# A minibinder against the strands of a DapH/DapD/GlmU-related protein

A valine in one strand of the target, a bacterial DapH/DapD/GlmU-related protein, played a double role in the binding site. Its backbone hydrogen-bonded to a 75-residue minibinder, while binder side chains gathered around it. Every structure and effect described here came from computation, with nothing measured.

Target sequence: MFDVSTKLPENDSPVIIESDVWVGCNVTILKGVTIGRGAVVAAGSVVTKSVERYSIVGGVPAKKIKSRFNIDEIRLHEKALFRE

Starting binder: SNFIVRIDFPKGPGTEMDIIVETPSGRRLQIIIRRDSKNEVSVIIKDLDKNGKEITEDVTVTIDGDRVTIRRRDN

The binder met the target with two strands. In the first, I4, R6 and D8 made backbone hydrogen bonds along target V15 and I17, while F3 and V5 rested on target V15. In the second, I20 and E22 paired with the backbone of target V27, I29 and K31.

Each candidate was built from the running best, initially the starting design, and compared with it. All mutations were in the binder.

## Where the strands paired

When I7V and I20L were made together, predicted binding fell sharply. I7 had leaned on target I17, and I20 had lain against target T28 while pairing with target V27 and I29. Both swaps were chemically mild, yet the candidate had no reliable placement on the target, leaving no new contacts to explain the loss.

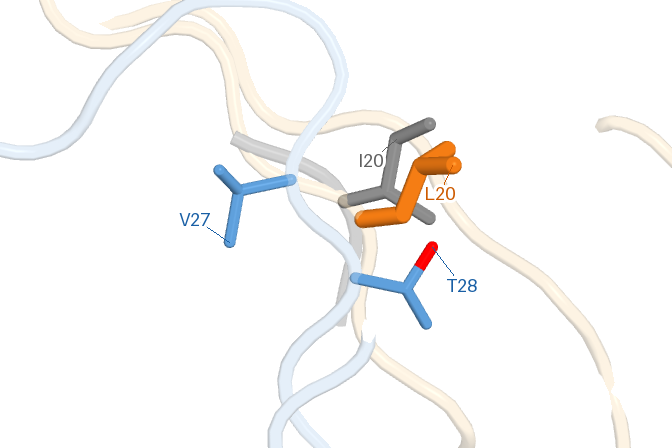
I20L beside target V27 and T28, with the old side chain in gray, the new one in orange and target residues in blue. The close-ups each come from a single predicted structure, whose polar contacts are dashed; the discussion ignores those that don't recur across predictions.

Following I20A and E22A, modelled affinity dropped far below that of the running best, and the bound arrangement became uncertain. Alanine can still form backbone hydrogen bonds, but it offers much less surface to target T28 and L30. Strand pairing may have needed support from one or both of the longer side chains.

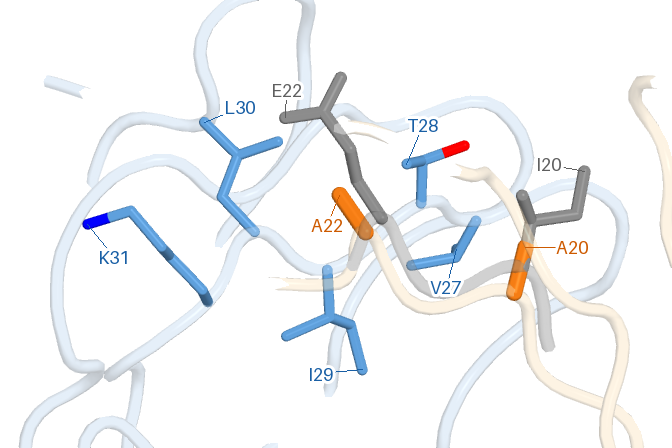
I20A and E22A along the target stretch from V27 to K31.

The candidate with I4Y and V21A gave a large predicted loss. It put a bulky ring where I4 had touched target P14 and trimmed the side chain that had met target V15. Crowding or lost hydrophobic contact could have been responsible, but no dependable complex emerged to distinguish them.

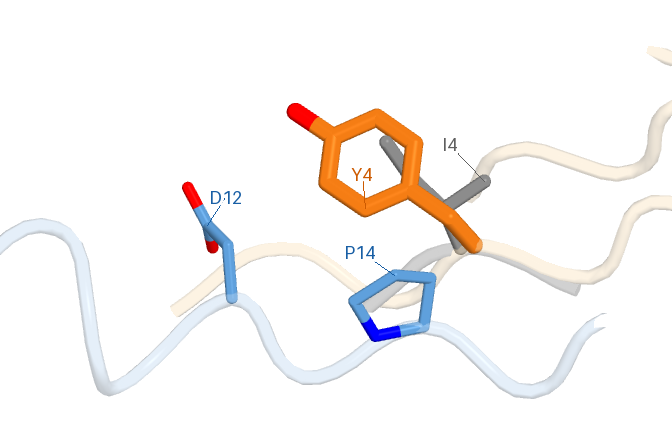
I4Y near target D12 and P14.

## Around target V15 and I17

With I7L and V21H, expected binding went down steeply, and the binder could not be placed with confidence. Leucine changed the branching next to target I17, while histidine brought a polar ring toward target V15. That ring plausibly suited the hydrophobic surface poorly, though its effect was not isolated.

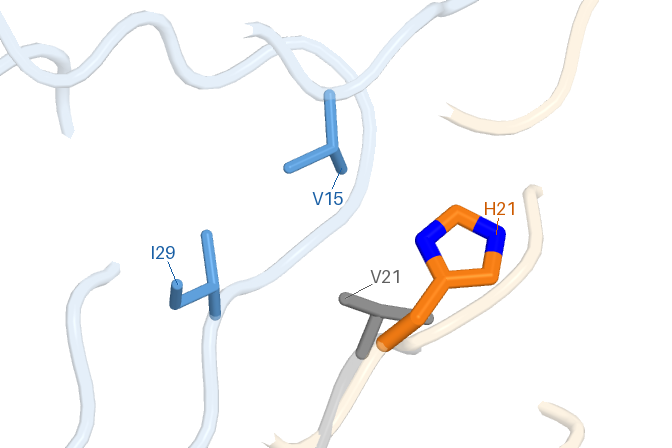
V21H, laid onto the earlier design's pose, with target V15 and I29.

After F3L and V5I, computed affinity decreased greatly. Both original residues had rested on target V15, so the pair removed an aromatic ring and added bulk around the same valine. Keeping both positions hydrophobic was not enough to preserve a well-defined complex.

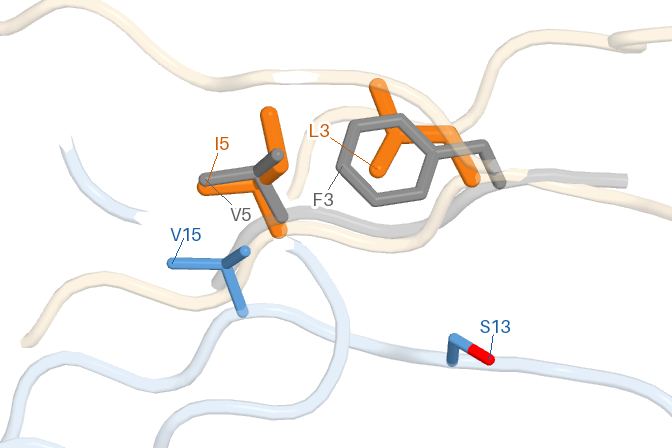
F3L and V5I beside target S13 and V15.

Combining I19V with K50D led to a predicted affinity loss. In the second strand, I19 had reached target V23 and I29, whereas the shorter valine touched target I17 and V23. Loop position 50 made no lasting target contact in either form. Losing target I29 may have mattered, although an indirect effect of the charge reversal remained possible.

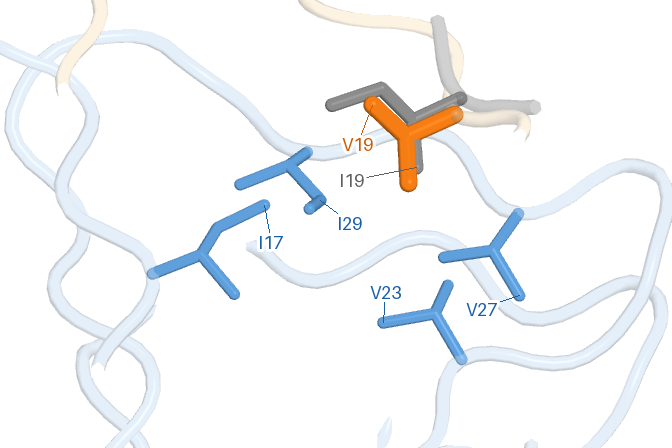
I19V among target I17, V23, V27 and I29.

## The ends of the strands and their neighbours

When S1T and E22K were introduced, predicted binding dropped heavily, with no trustworthy bound structure. S1 had only grazed target N11, but E22 had paired with target I29 and K31 and lain against target L30. A positive side chain so near target K31 could have been repelled.

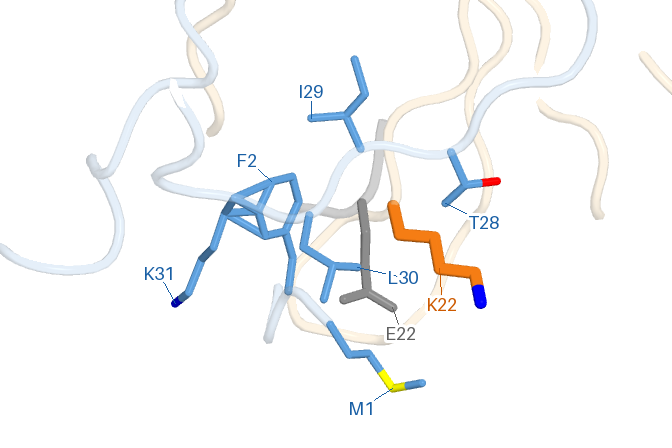
E22K with target M1, F2 and the stretch from T28 to K31.

Following S1Q and F3L, modelled affinity decreased. Glutamine brushed target N11 just as serine had, while L3 failed to keep the ring's contact with target V15. Elsewhere, V21 left target V15, and both the backbone bond from E22 and the contact from P24 to target K31 disappeared. Changes near the start of the first strand thus seemed to loosen the second.

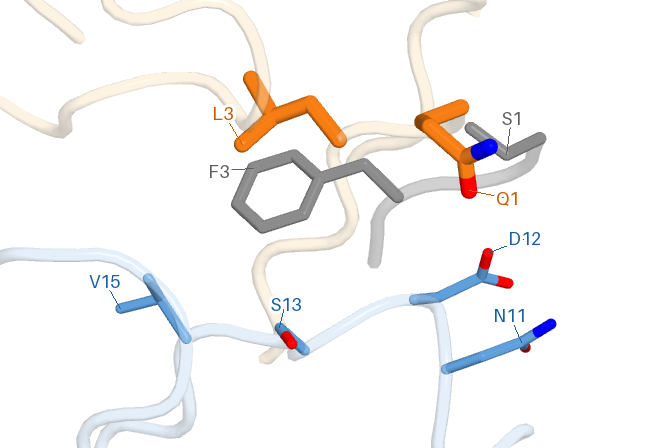
S1Q and F3L near target N11, D12, S13 and V15.

The I4N and D18L candidate showed a large computed loss and no settled position on the target. Asparagine replaced a hydrophobic contact on target P14, and it generally favors strands less than isoleucine does. D18 had scarcely reached target G24, but its replacement could also have contributed.

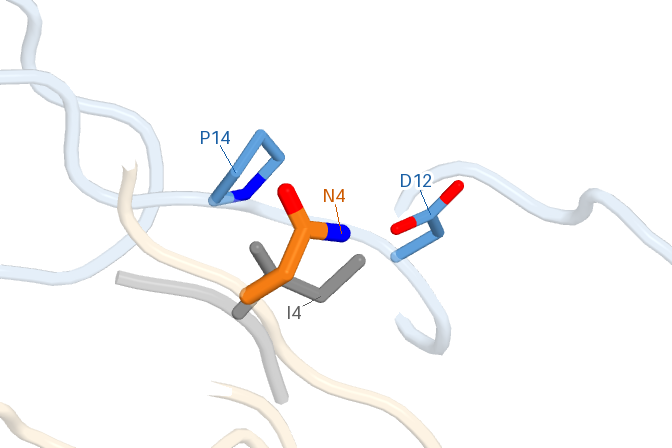
I4N, laid onto the earlier design's pose, beside target D12 and P14.

With F3L and D8L, expected binding fell a long way, and the docking became unreliable. D8 had bonded to the backbone of target I17 and sat against target E18 and S19, a polar setting that probably offered leucine little. The candidate also lacked the phenylalanine on target V15, so the loss could not be assigned to either mutation.

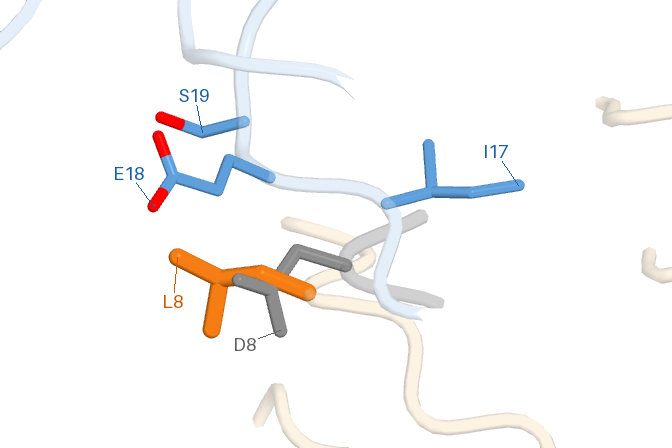
D8L beside target I17, E18 and S19.

## Along the paired backbones

After I20P and P24E, predicted affinity was far lower, with no convincing complex. Proline lacks the backbone amide hydrogen used in strand pairing, making it a likely obstacle opposite target V27 and I29. Glutamate at position 24 could in principle have attracted target K31, which P24 had touched, but no benefit was apparent.

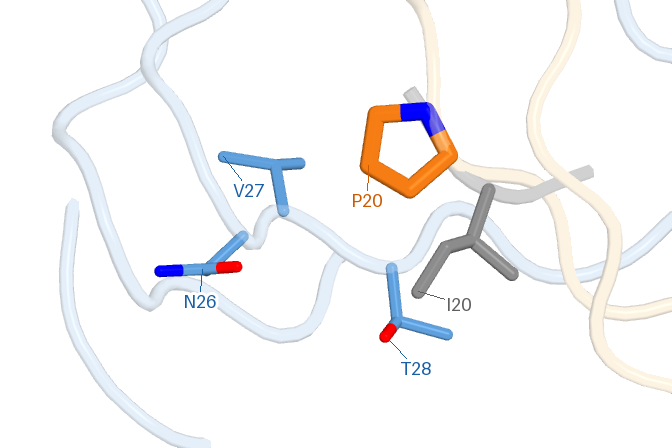
I20P opposite target N26, V27 and T28.

Pairing I4H with R6I produced a loss in modelled affinity. H4 still touched target P14 and bonded to target V15, and I6 retained the backbone bonds to target V15 and I17. The visible cost lay next door, where F3 came away from target V15. Intact strand pairing did not guarantee an equally good design.

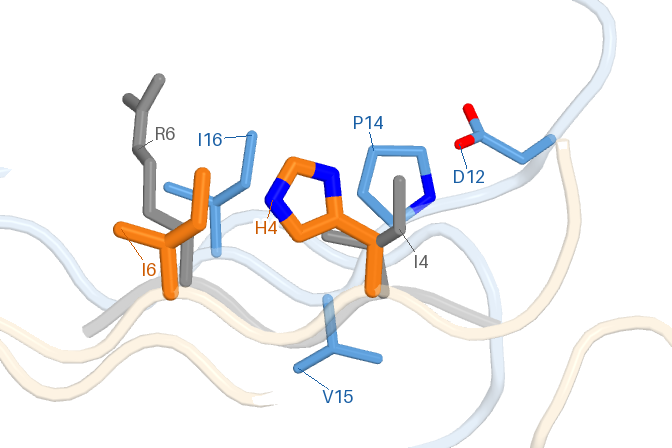
I4H and R6I with target D12, P14, V15 and I16.

When V5A and I20E were made, predicted binding went up, and this candidate became the running best. A5 still touched target V15, and E20 kept the contacts with target V27, T28 and I29. Around them, F3 moved from target V15 onto target P14 and I16, while I4 released target P14. E22 traded its backbone-to-backbone bond with target K31 for another hydrogen bond to that residue's backbone. The small alanine may have let the first strand settle differently, although the two mutations were not tested apart.

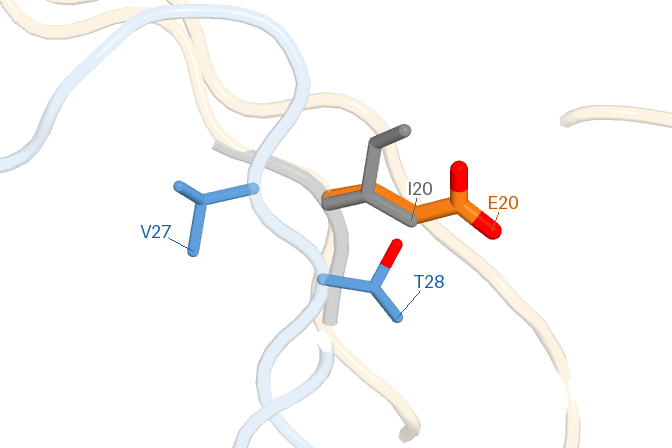
I20E beside target V27 and T28.

## The binder's N-terminus and second strand

With F3Y and I4V added to that design, computed affinity decreased sharply. F3 had rested on target P14 and I16, but tyrosine only skimmed the proline. V4 kept the backbone bond to target V15, while R6 lost contact with target I16. Tyrosine's hydroxyl may have fitted this nonpolar patch poorly, or the smaller neighbour may have shifted the ring.

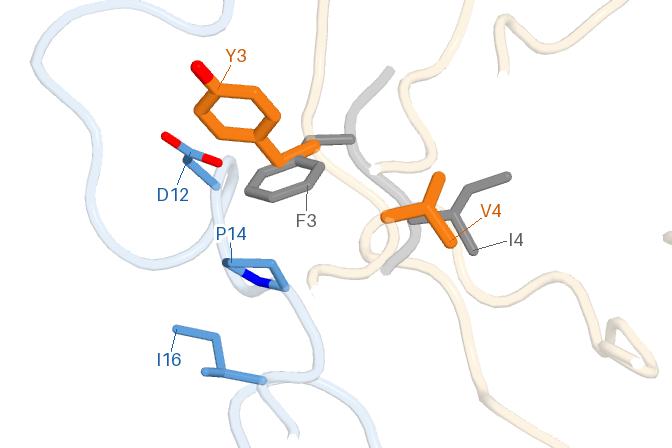
F3Y and I4V near target D12, P14 and I16.

The S1K and E22I candidate brought a large predicted loss and could not be positioned reliably. S1 had hardly met target D12, whereas E22 had lain along target L30 and K31 and hydrogen-bonded to the latter's backbone. Isoleucine's side chain offers neither a hydrogen bond acceptor nor a negative charge, which could account for the result.

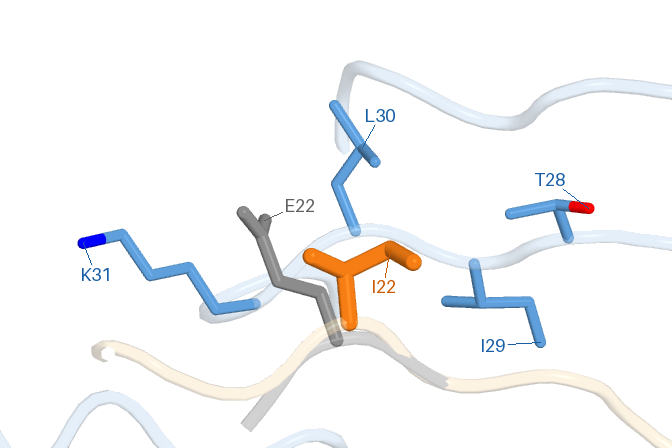
E22I with target T28, I29, L30 and K31.

When E20I and E57K were introduced, expected binding rose, and both were carried forward with A5 in the running best. The restored isoleucine made the same contacts with target V27, T28 and I29 as glutamate had, and loop position 57 had no persistent target contact before or after. The contacts therefore did not explain the gain. Isoleucine's preference for strands and the binder's more positive charge were both possible contributors.

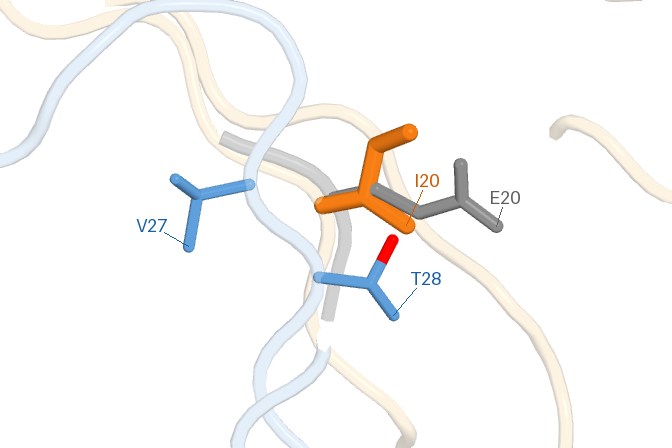
E20I next to target V27 and T28.

## Target V15 and the nearby loops

Following A5H and D18G, modelled affinity fell far below that of the running best, and no credible bound arrangement remained. Histidine may have been too large for alanine's place against target V15. D18 had only brushed target G24, but a flexible glycine could have weakened the binder's own second strand.

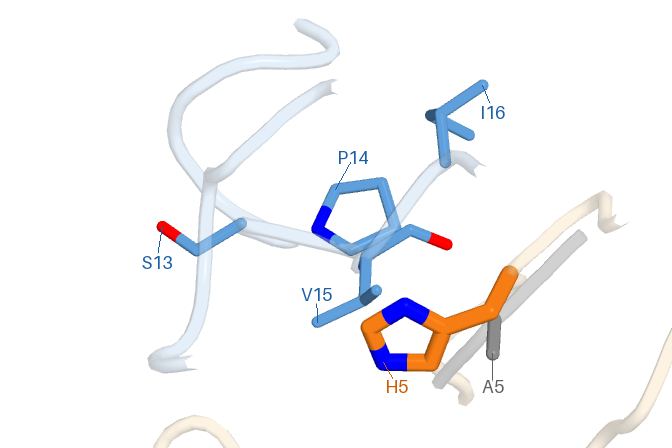
A5H, laid onto the earlier design's pose, with target S13, P14, V15 and I16.

The combination of I20L and P24R gave a large computed loss. L20 preserved isoleucine's contacts. P24 had touched target D12 and bonded through its backbone to target K31, whereas arginine lay against target N11 and hydrogen-bonded to its backbone and to target S13. E22 also regained backbone pairing with target K31. Such polar contacts compete with water and may not have repaid the loss of proline's rigidity or isoleucine's branching.

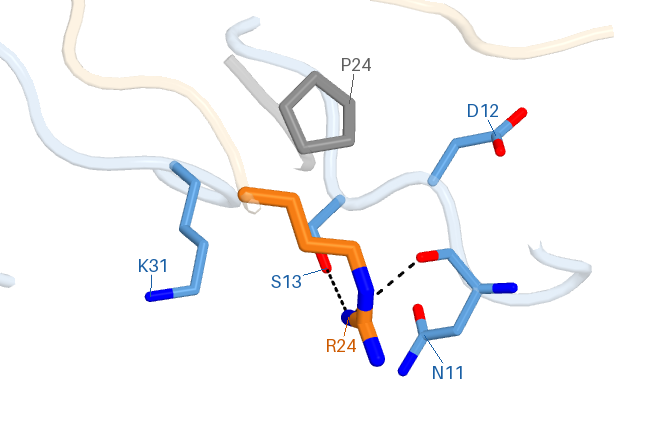
P24R among target N11, D12, S13 and K31.

With E22K and P24K, predicted binding went down steeply. K22 paired with the backbone of target I29 and K31 and touched target L30, but no longer lay against target K31. K24 contacted target N11 and K31, giving up proline's contact with target D12 and its hydrogen bond. Placing two lysines beside a target lysine was plausibly unfavorable.

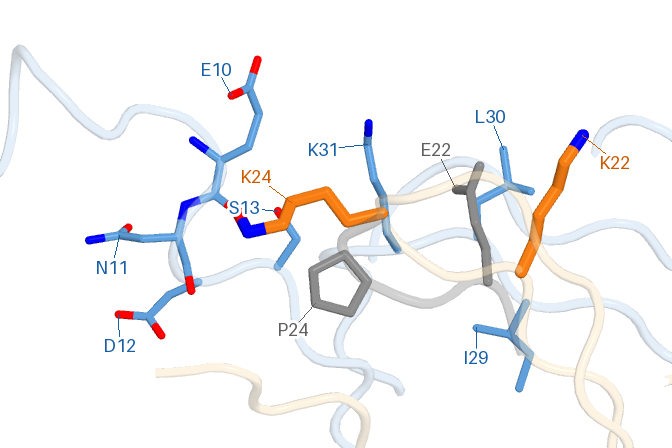
E22K and P24K with the target stretches E10 to S13 and I29 to K31.

## The whole interface

The overall best design was the candidate made with E20I and E57K. Because position 20 had returned to isoleucine, it differed from the start only by V5A and E57K. Its predicted binding was far better than the starting design's, and its interface was modelled with confidence.

Final binder: SNFIARIDFPKGPGTEMDIIVETPSGRRLQIIIRRDSKNEVSVIIKDLDKNGKEITKDVTVTIDGDRVTIRRRDN

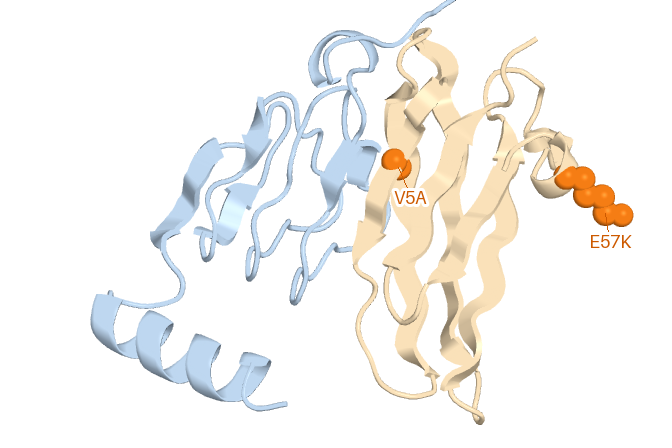
The final complex, with the target in pale blue, the binder in pale orange and the side chains changed by V5A and E57K as orange spheres.

The predictions favored a binder that paired two strands with the target. Binder positions 4, 6 and 8 bonded along target V15 and I17, and positions 20 and 22 along target V27 and I29. Hydrophobic side chains completed the interface, with I7 and M17 on target I17, I19 on target V23, and A5 and V21 on target V15.

Since mutations came in pairs, preferences at single positions remained inferences. The favored pattern was phenylalanine at 3 against target P14 and I16, a small residue at 5, isoleucine at 4, 7 and 19, and valine at 21. Position 20 accepted isoleucine or glutamate, while glutamate at 22 and proline at 24 suited the surroundings of target K31. The predictions argued against replacing F3, adding bulk at 5, putting proline or glycine within the second strand, or placing positive charge at 22 or 24. Even leucine in place of isoleucine appeared only in poorer candidates, suggesting that this target called for particular side-chain shapes as well as hydrophobicity.